Fitting a Two-Helix Minibinder to the Surface of a GNAT Acetyltransferase

The target was an acetyltransferase of the GNAT family, from Bacillota. These enzymes move an acetyl group from acetyl-CoA onto a substrate.

Target sequence: MMIREYKPDDCVFLAQLFYDTVHTINAKDYTKEQLDVWATGTVDLNEWNRTFLDHTTLVAVDNGVIVGFADLDGKGYLDRLYVHKDYQGKGIATALSNELERRAKEEVVCFKTEASITAKLFFEKIGYTVQAKQIVVRGGVPLTNFKMIKDKDVINRSSITKR

The starting binder was a 64-residue minibinder, and it served as the first template.

Starting binder sequence: MQTIEQVKFWIKLWQRAIAHRRRIINSKRSKREDKRAARRMLKLAIKFLAEYRRKLKELEAAAQ

Structure prediction before any mutation:
Amino acid sequence: MMIREYKPDDCVFLAQLFYDTVHTINAKDYTKEQLDVWATGTVDLNEWNRTFLDHTTLVAVDNGVIVGFADLDGKGYLDRLYVHKDYQGKGIATALSNELERRAKEEVVCFKTEASITAKLFFEKIGYTVQAKQIVVRGGVPLTNFKMIKDKDVINRSSITKR
Amino acid sequence: MQTIEQVKFWIKLWQRAIAHRRRIINSKRSKREDKRAARRMLKLAIKFLAEYRRKLKELEAAAQ
Repeated sequence: MMIREYKPDDCVFLAQLFYDTVHTINAKDYTKEQLDVWATGTVDLNEWNRTFLDHTTLVAVDNGVIVGFADLDGKGYLDRLYVHKDYQGKGIATALSNELERRAKEEVVCFKTEASITAKLFFEKIGYTVQAKQIVVRGGVPLTNFKMIKDKDVINRSSITKR
Repeated sequence: MQTIEQVKFWIKLWQRAIAHRRRIINSKRSKREDKRAARRMLKLAIKFLAEYRRKLKELEAAAQ
């Protein structure tokens, strides 16, 4: 498994991975109606490509297969983190998150995300804490997620001391 | 649980992805490493297209 920078030619594969993962993995925690407004049956690849190019976007590849991706904006907001439905539980999300944090700009003092119910425990495991449970309404459908935060200074000190 | 319309959207999307990779592979202007990457991505795109075409047949049969 290797991690590399996003390229525009990846975009359609990332959109497919996102759709498949939301509609399989997240189905245990969300209703069909909720999944349908989260990952609709269509995608705007031009908008996806634009945001991926504006962010630090990383792609995980295993034997020529894209197995995950994640993107971090310039303010430390983790916008997307998705792992291929057939590659769960293999440390891919951790590897992507760690590399994004390593590449973050020096002025970033903390990392923030809005975690799904499904992803909440993963983010807690890697050092995020819940700041708020919230309901986001999309297309008239309420979805629960969690605002979560991780201090960059704690990450740096933890990395130093674990040697 | 995709609809017929959603499956047709993805078929068109993967058809475009295949055409794009073929243009890269067949162009004398493309770098060798870009052609290699395009060949790998082409194989994946063809696989996805076949999966969606099979899904479309299943959905059309169920709608009768």

The site posed a mixed chemical problem. Its greasy part was made of target Val12, Phe13, Ala15, Val43 and Leu45. Beside it lay two acids, Asp9 and Asp10, with the basic Arg4 nearby. Polar Gln16 and Tyr19 and the loop from Thr40 to Val43 completed the surface. A binder therefore had to bury oil, answer negative charge and satisfy polar groups, all at once. The template met the site with two helices. Helix 1 supplied Phe9, Trp10, Leu13, Trp14, His20 and Arg21, while helix 2 supplied Met41, Leu44, Phe48 and Tyr52.

Everything reported here, structures and outcomes alike, was computed by a structure prediction model, not measured, and real binding may differ.

1. The first mutant carried Met1→Gln + Trp14→Ser + Met41→Ile. It seemed that this mutant would bind the target far less strongly than the template, by prediction, so the template stayed. Trp14, on helix 1, had packed against target Val12, Phe13 and Gln16 and hydrogen-bonded to Gln16. Met1 had rested on target Lys32, and Met41 on Phe13. The model placed the mutant too uncertainly to read new contacts. A likely factor was that serine is far too small to replace tryptophan's broad aromatic surface.

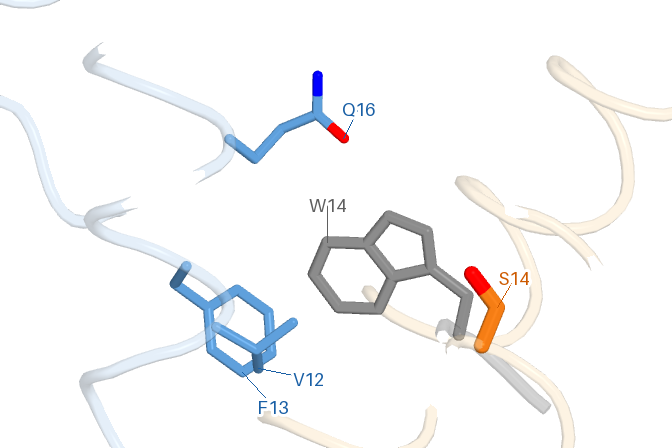
Trp14→Ser beside target Val12, Phe13 and Gln16, with the old side chain in gray, the new one in orange and the target's residues in blue, the mutant laid onto the template's pose. Here and below, any dashes link polar atoms that lie close in one sampled model; the text counts only contacts that most of the models share.

2. The next mutant combined Met1→Phe + Gln6→Glu + Phe48→Tyr. The predicted verdict was strongly detrimental, and the template was kept. Before the swaps, Met1 touched target Lys32, Gln6 lay on Gly41 and Phe48 covered Phe13 and Gln16. Afterwards the binder shifted in its modelled pose and none of the three new side chains held a steady contact. Gln2 also lost Tyr19, though Arg21 picked up Phe13. Perhaps the added charge at position 6 and the added hydroxyl at 48 suited their surroundings poorly.

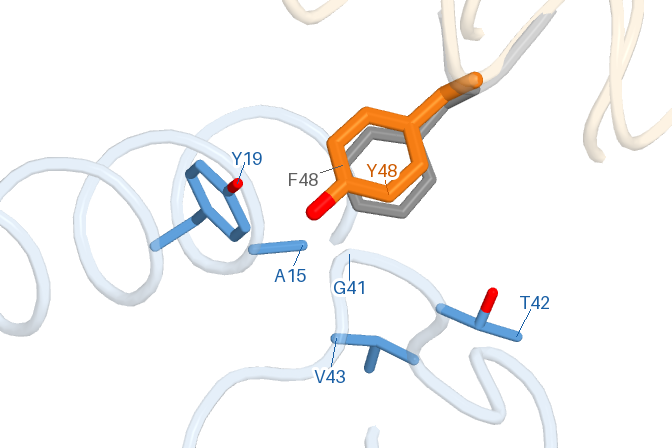
Phe48→Tyr with target Ala15, Tyr19, Gly41, Thr42 and Val43, the old binder laid onto the new pose.

3. Here the swaps were Ala17→Gln + Arg21→Gln + Leu44→Met. Together they were predicted to make the binder bind the target far worse, and the template was unchanged. Ala17 had only grazed target Val12. Arg21, near the end of helix 1, had bonded to the backbone of Asp9, and Leu44 had packed against Phe13. The mutant's pose was too unsure to show what replaced these contacts, so the cause stayed open, all the more because methionine is as greasy as leucine.

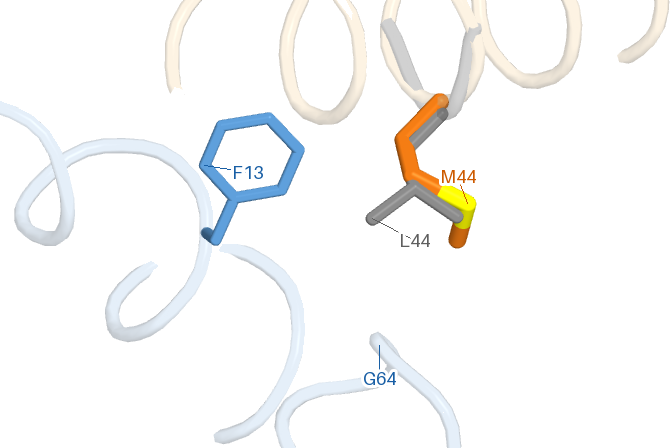
Leu44→Met near target Phe13 and Gly64, the mutant laid onto the template's pose.

4. This mutant paired Phe9→Tyr + Ala45→Val. Predicted affinity for the target, with the template as reference, decreased greatly, so neither swap was kept. Phe9, on helix 1, had packed on target Thr42 and Val43, while Ala45, on helix 2, came just within reach of Phe13. Both swaps were modest in size, yet the model no longer settled on a dependable arrangement. The contacts did not reveal which one mattered.

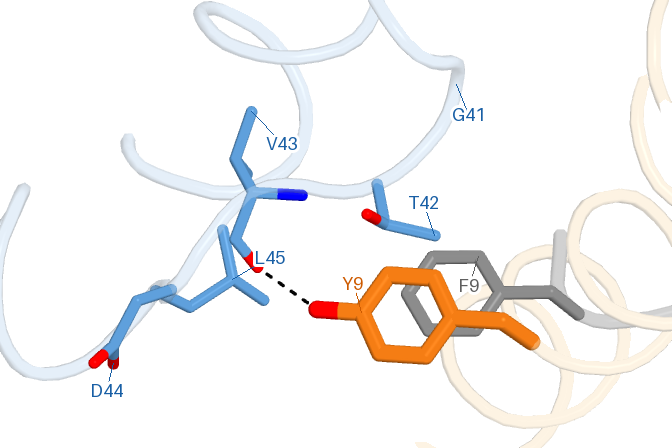
Phe9→Tyr near target Gly41, Thr42, Val43, Asp44 and Leu45.

5. The same region was revisited with Phe9→Trp + Ala45→Pro + Phe48→Tyr. It seemed that this mutant, too, would bind far less strongly than the template, according to the prediction, and the template stood. Phe9 had covered target Thr42 and Val43, and Phe48 had covered Phe13 and Gln16. No trustworthy new contacts could be read. Proline at 45 was a plausible culprit, since it tends to break or kink a helix when placed within one.

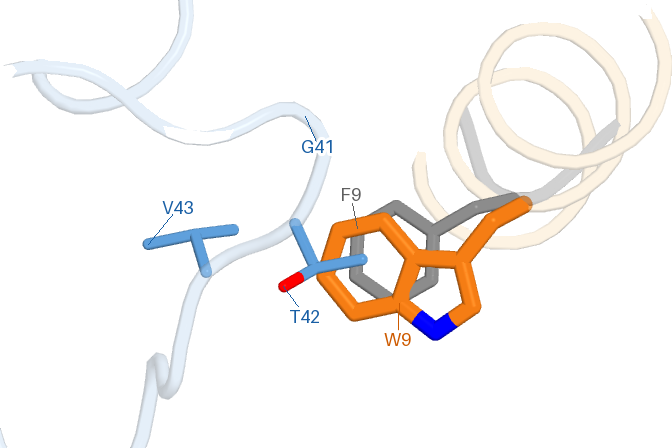
Phe9→Trp near target Gly41, Thr42 and Val43, the mutant laid onto the template's pose.

6. Two swaps on helix 2 came next, Met41→Lys + Lys57→Arg. The predicted verdict was beneficial, and this mutant became the new template. Met41 had packed on target Phe13. Lys41 kept that packing and added salt bridges to Asp9 and Asp10, although it also sat close to the like-charged Arg4. Arg21 gained a salt bridge with Asp9. Position 57 touched nothing steadily before or after, so the likelier source of the gain was a positive charge set against two acids.

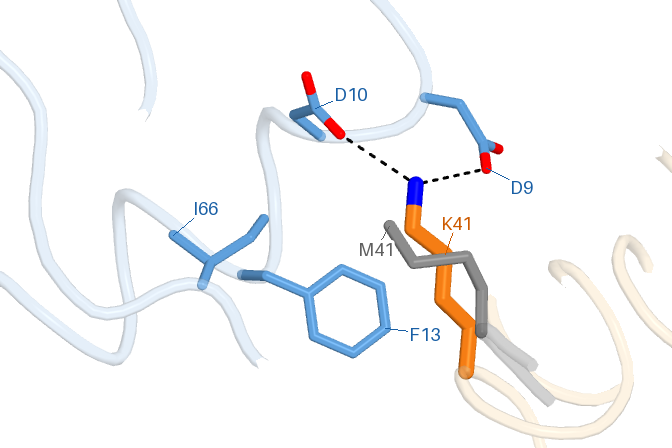
Met41→Lys with target Asp9, Asp10, Phe13 and Ile66.

7. On the new template, Gln2→Arg + Phe48→Trp were tried. The pair was predicted to make the binder bind the target far worse, and it was dropped. Oddly, the contacts looked sound. Arg2, in the N-terminal loop, still packed on target Tyr19 and gained a hydrogen bond to it, and Trp48 lay on Gln16 as Phe48 had. Nothing in these contacts explained so large a loss.

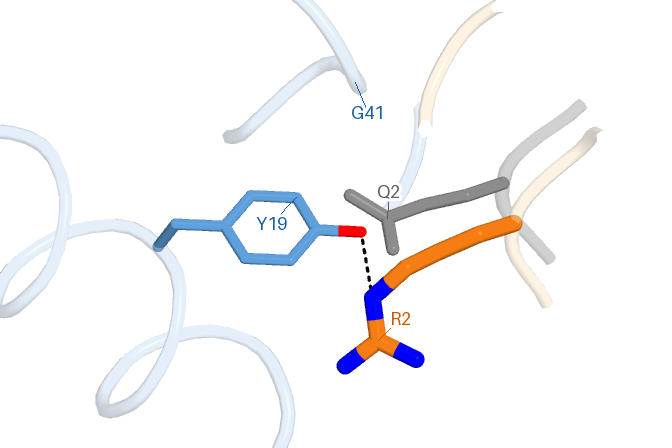
Gln2→Arg with target Tyr19 and Gly41.

8. This mutant held Trp10→Phe + Ala17→Pro, both on helix 1. Predicted affinity, relative to the template, decreased greatly, and the template remained. Trp10 had been a central contact, packed on target Ala15, Gln16 and Val43, with its side chain hydrogen-bonded to the backbone of Gly41. The modelled pose became unreliable. Phenylalanine is smaller and cannot make that hydrogen bond, but proline within the helix may have done as much harm.

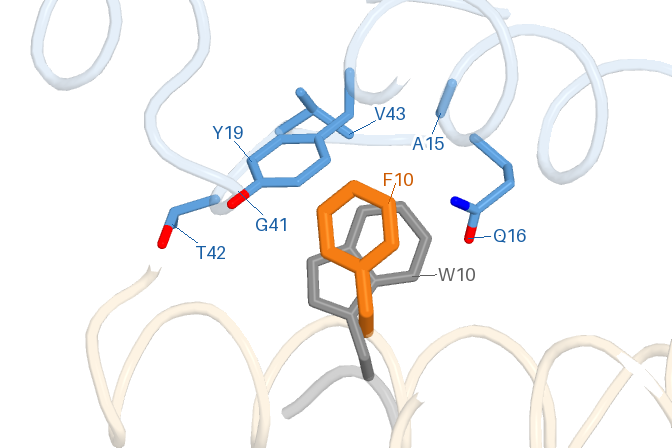
Trp10→Phe with target Ala15, Gln16, Tyr19, Gly41, Thr42 and Val43.

9. Position 10 was tested again, with Trp10→Tyr + Arg57→Lys. It seemed, in the model's estimate, that this mutant would bind far less strongly than the template, which was therefore retained. The same packing on target Ala15, Gln16 and Val43 and the same bond to Gly41 were at stake, and again no firm pose emerged. Position 57 had made no steady contact. Tyrosine can hydrogen-bond, so the shared weakness of both replacements may have been their smaller size.

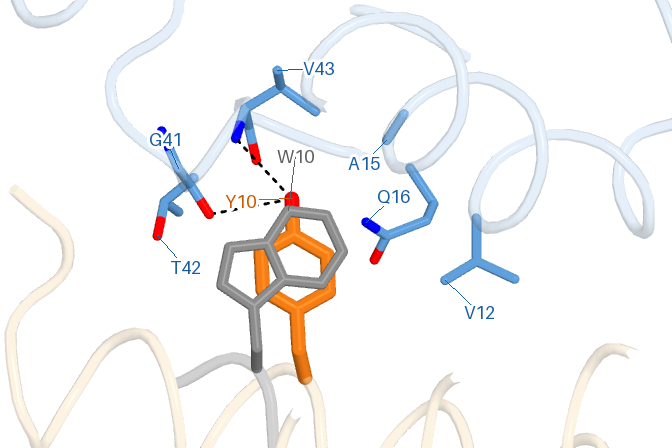
Trp10→Tyr with target Val12, Ala15, Gln16, Gly41, Thr42 and Val43.

10. The swaps here were Gln6→Arg + Arg40→Lys + Ala45→Leu. The predicted verdict was strongly detrimental, and the template did not change. Gln6, early in helix 1, had packed on target Gly41 while its side chain hydrogen-bonded to the backbone of Thr40. Arg40 had just brushed Gly64, and Ala45 had done the same to Phe13. The new contacts could not be read with any confidence. Possibly arginine was too long and too charged for glutamine's place, though leucine at 45 was also a sizeable change.

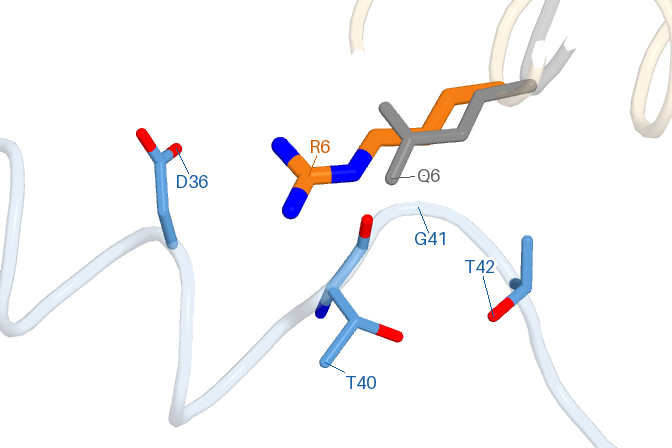
Gln6→Arg with target Asp36, Thr40, Gly41 and Thr42.

11. Two helix 2 contacts were altered together in Lys41→Ile + Tyr52→Thr. They were predicted to make the binder bind the target far worse, so both were discarded. Lys41 had bridged target Asp9 and Asp10 and packed on Phe13. Tyr52 had packed on and hydrogen-bonded to Gln16. The mutant had no dependable pose. Isoleucine carries no charge to offer the two acids, which probably contributed.

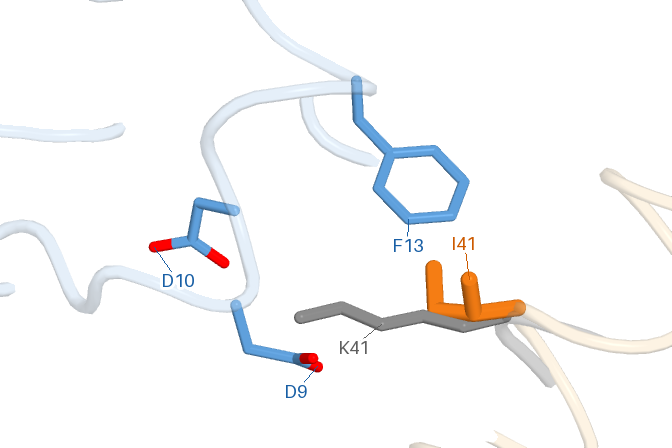
Lys41→Ile with target Asp9, Asp10 and Phe13, the mutant laid onto the template's pose.

12. Next came Leu44→Met + Tyr52→Ile. Predicted affinity, measured against the template, decreased greatly, and the template held. Leu44 had packed on target Phe13, and Tyr52 had both covered and hydrogen-bonded to Gln16. The modelled placement was again too vague for new contacts to be described. Isoleucine has neither a ring nor a hydrogen-bonding group, so losing the partner of polar Gln16 was a reasonable suspect.

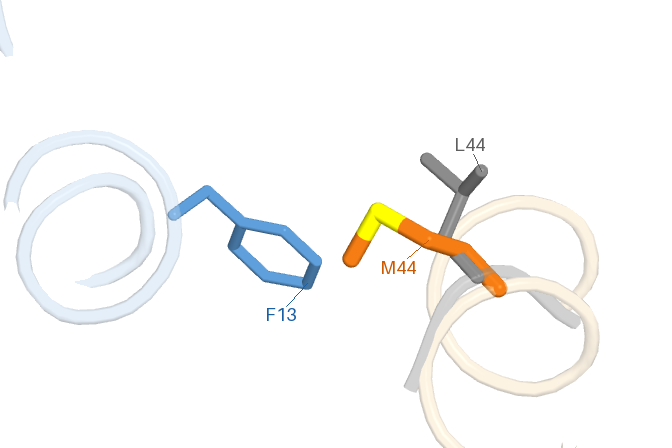
Leu44→Met beside target Phe13, the mutant laid onto the template's pose.

13. Three helix 1 swaps followed, Trp14→Tyr + Arg21→Gln + Ile24→Val. It seemed that this mutant would bind more strongly than the template, by prediction, and it became the new template. Tyr14 still packed on target Val12 and Phe13 and kept the hydrogen bond to Gln16, losing only the packing there. Gln21 gave up its salt bridge with Asp9 but kept a hydrogen bond to it. Position 24 touched nothing steadily. His20 now packed on Asp9, and Ala45 on Phe13. Tyrosine perhaps succeeded by remaining both aromatic and polar.

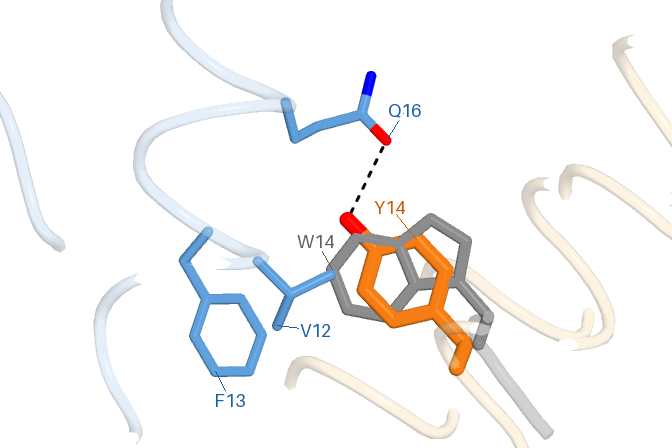
Trp14→Tyr with target Val12, Phe13 and Gln16.

14. The new template then received Gln2→Met + Phe9→Gln + Arg36→Glu. The predicted verdict was beneficial, and all three swaps were carried forward. Met2 packed on target Gly41 as well as Tyr19. Gln9 merely skimmed Thr42, where Phe9 had packed on Thr42 and Val43. Gln6 gained a hydrogen bond to Thr42, while Leu13 lost Val12. Position 36 made no steady contact. The greasy, flexible methionine may have suited Tyr19's ring, but the three swaps were never separated.

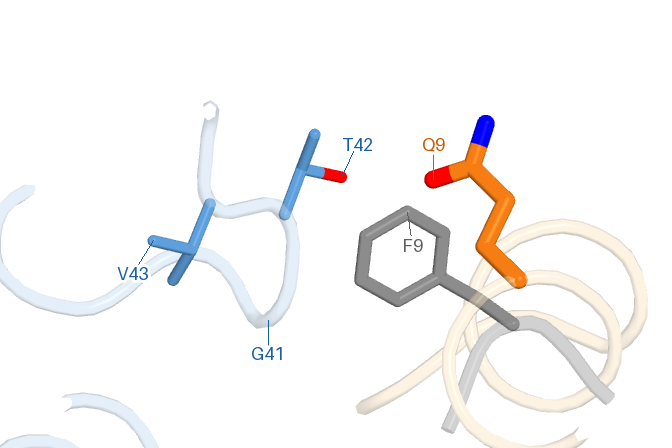
Phe9→Gln with target Gly41, Thr42 and Val43.

15. This mutant placed methionine twice, as Gln9→Met + Phe48→Met. Together they were predicted to make the binder bind the target no differently, and the template was left as it was. Met9 regained packing on target Thr42 and Val43. Met48 kept Gln16 but lost Phe13, which Phe48 had covered. A greasy contact won at one end and another lost at the other may simply have cancelled.

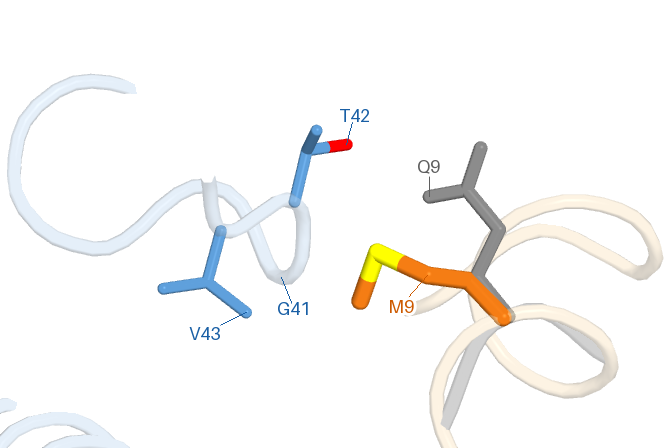
Gln9→Met with target Gly41, Thr42 and Val43.

16. Asparagine was then placed twice on helix 1, as Gln6→Asn + Tyr14→Asn. Predicted affinity decreased greatly with the template as reference, and the template persisted. Asn6 still lay on target Gly41 but lost the hydrogen bonds to Thr42 and to the backbone of Thr40. Asn14 kept its bond to Gln16 but no longer packed on Val12 and Phe13. Trp10 also lost Val12, and Tyr52 its packing on Gln16. Asparagine was probably too short at 6 and too small at 14.

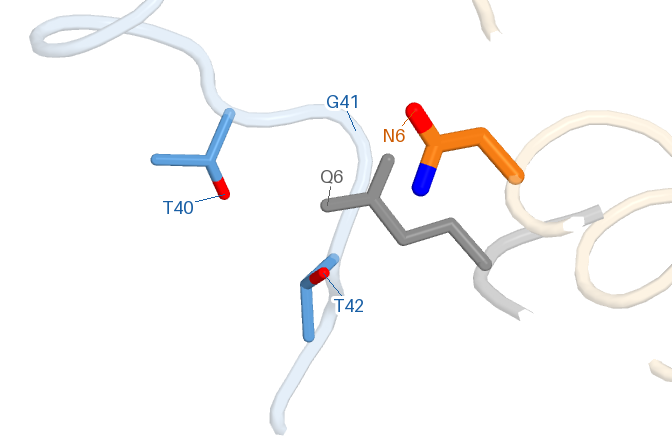
Gln6→Asn with target Thr40, Gly41 and Thr42.

17. Three swaps were combined in Met2→Gln + Gln6→Asn + Lys41→Gln. It seemed that this mutant would bind less strongly than the template, on the model's evidence, so the template was kept. Gln2 held target Tyr19 but not Gly41. Asn6 kept its bond to the backbone of Thr40 but lost the one to Thr42. Gln41 still packed on Asp9 and Phe13, with a hydrogen bond to Asp10 in place of the salt bridges. Gln21 also lost Asp9. A neutral side chain probably answered the acids less well than lysine.

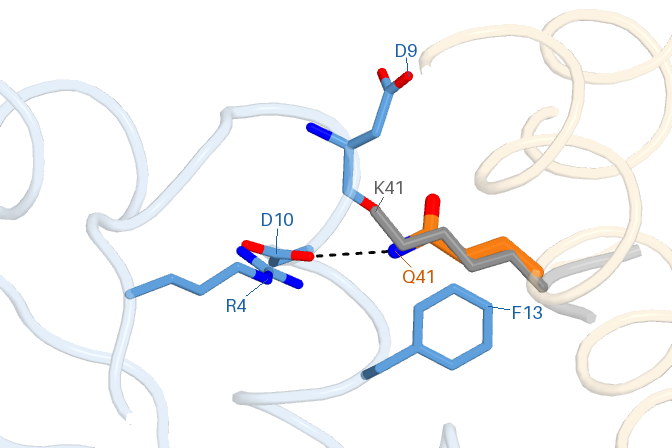
Lys41→Gln with target Arg4, Asp9, Asp10 and Phe13.

18. The last mutant carried Gln6→Leu + Tyr14→Ser + Arg40→Gln. The predicted verdict was strongly detrimental, and the template stayed. Gln6 had bonded to target Thr42 and the backbone of Thr40, Tyr14 had packed on Val12 and Phe13 and bonded to Gln16, and Arg40 had barely met Gly64. No reliable new pose appeared. Leucine cannot make glutamine's hydrogen bonds, and serine lacks tyrosine's ring, so either loss could have weighed heavily.

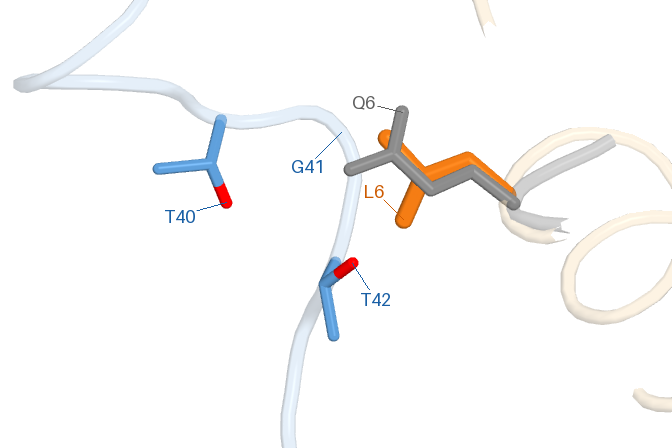
Gln6→Leu with target Thr40, Gly41 and Thr42, the mutant laid onto the template's pose.

The best design overall was therefore the mutant from trial 14, predicted to bind far more strongly than the starting binder.

Final binder sequence: MMTIEQVKQWIKLYQRAIAHQRRVINSKRSKREDKEAARRKLKLAIKFLAEYRRKLRELEAAAQ

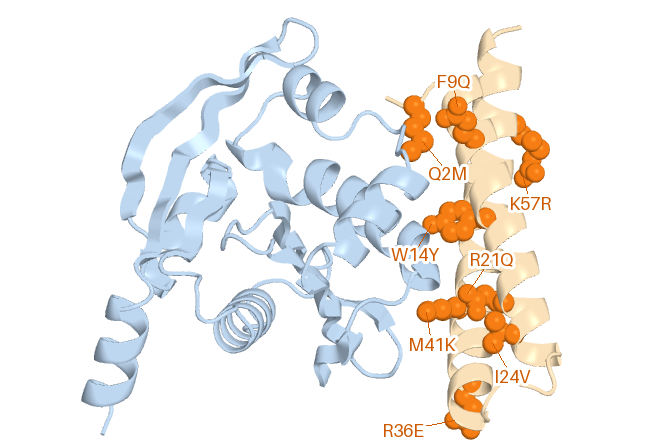
The whole final complex, with the target in pale blue, the binder in pale orange and the side chains that differ from the start shown as orange spheres.

What does this target want from a binder? Every mutant combined swaps, so these lessons are what the predictions favor, not isolated effects.

Along helix 1, the predictions favor glutamine at 6, long enough to reach the Thr40 to Thr42 loop and uncharged; Glu, Arg, Asn and Leu all appeared only in weaker mutants. They favor tryptophan at 10, where Phe and Tyr fared badly in company. Position 14 wants an aromatic side chain that can also hydrogen-bond to target Gln16: tyrosine served, while Ser and Asn did not. Position 9 is less clear, since Gln was carried forward and Met came out level, yet Tyr and Trp sat in failing mutants. Near Asp9, His20 and Gln21 supply polar contacts, though Gln21 also appeared in one poor combination.

On helix 2, a positive charge at 41 is favored against Asp9 and Asp10, despite nearby Arg4. Leu44 and Phe48 cover Phe13, and Tyr52 pairs with Gln16; methionine at 48 was tolerated in one mutant. In the N-terminal loop, a greasy methionine at 2 looks suitable for Tyr19. It is wise to avoid proline within either helix, small side chains at 14, and the loss of charge at 41.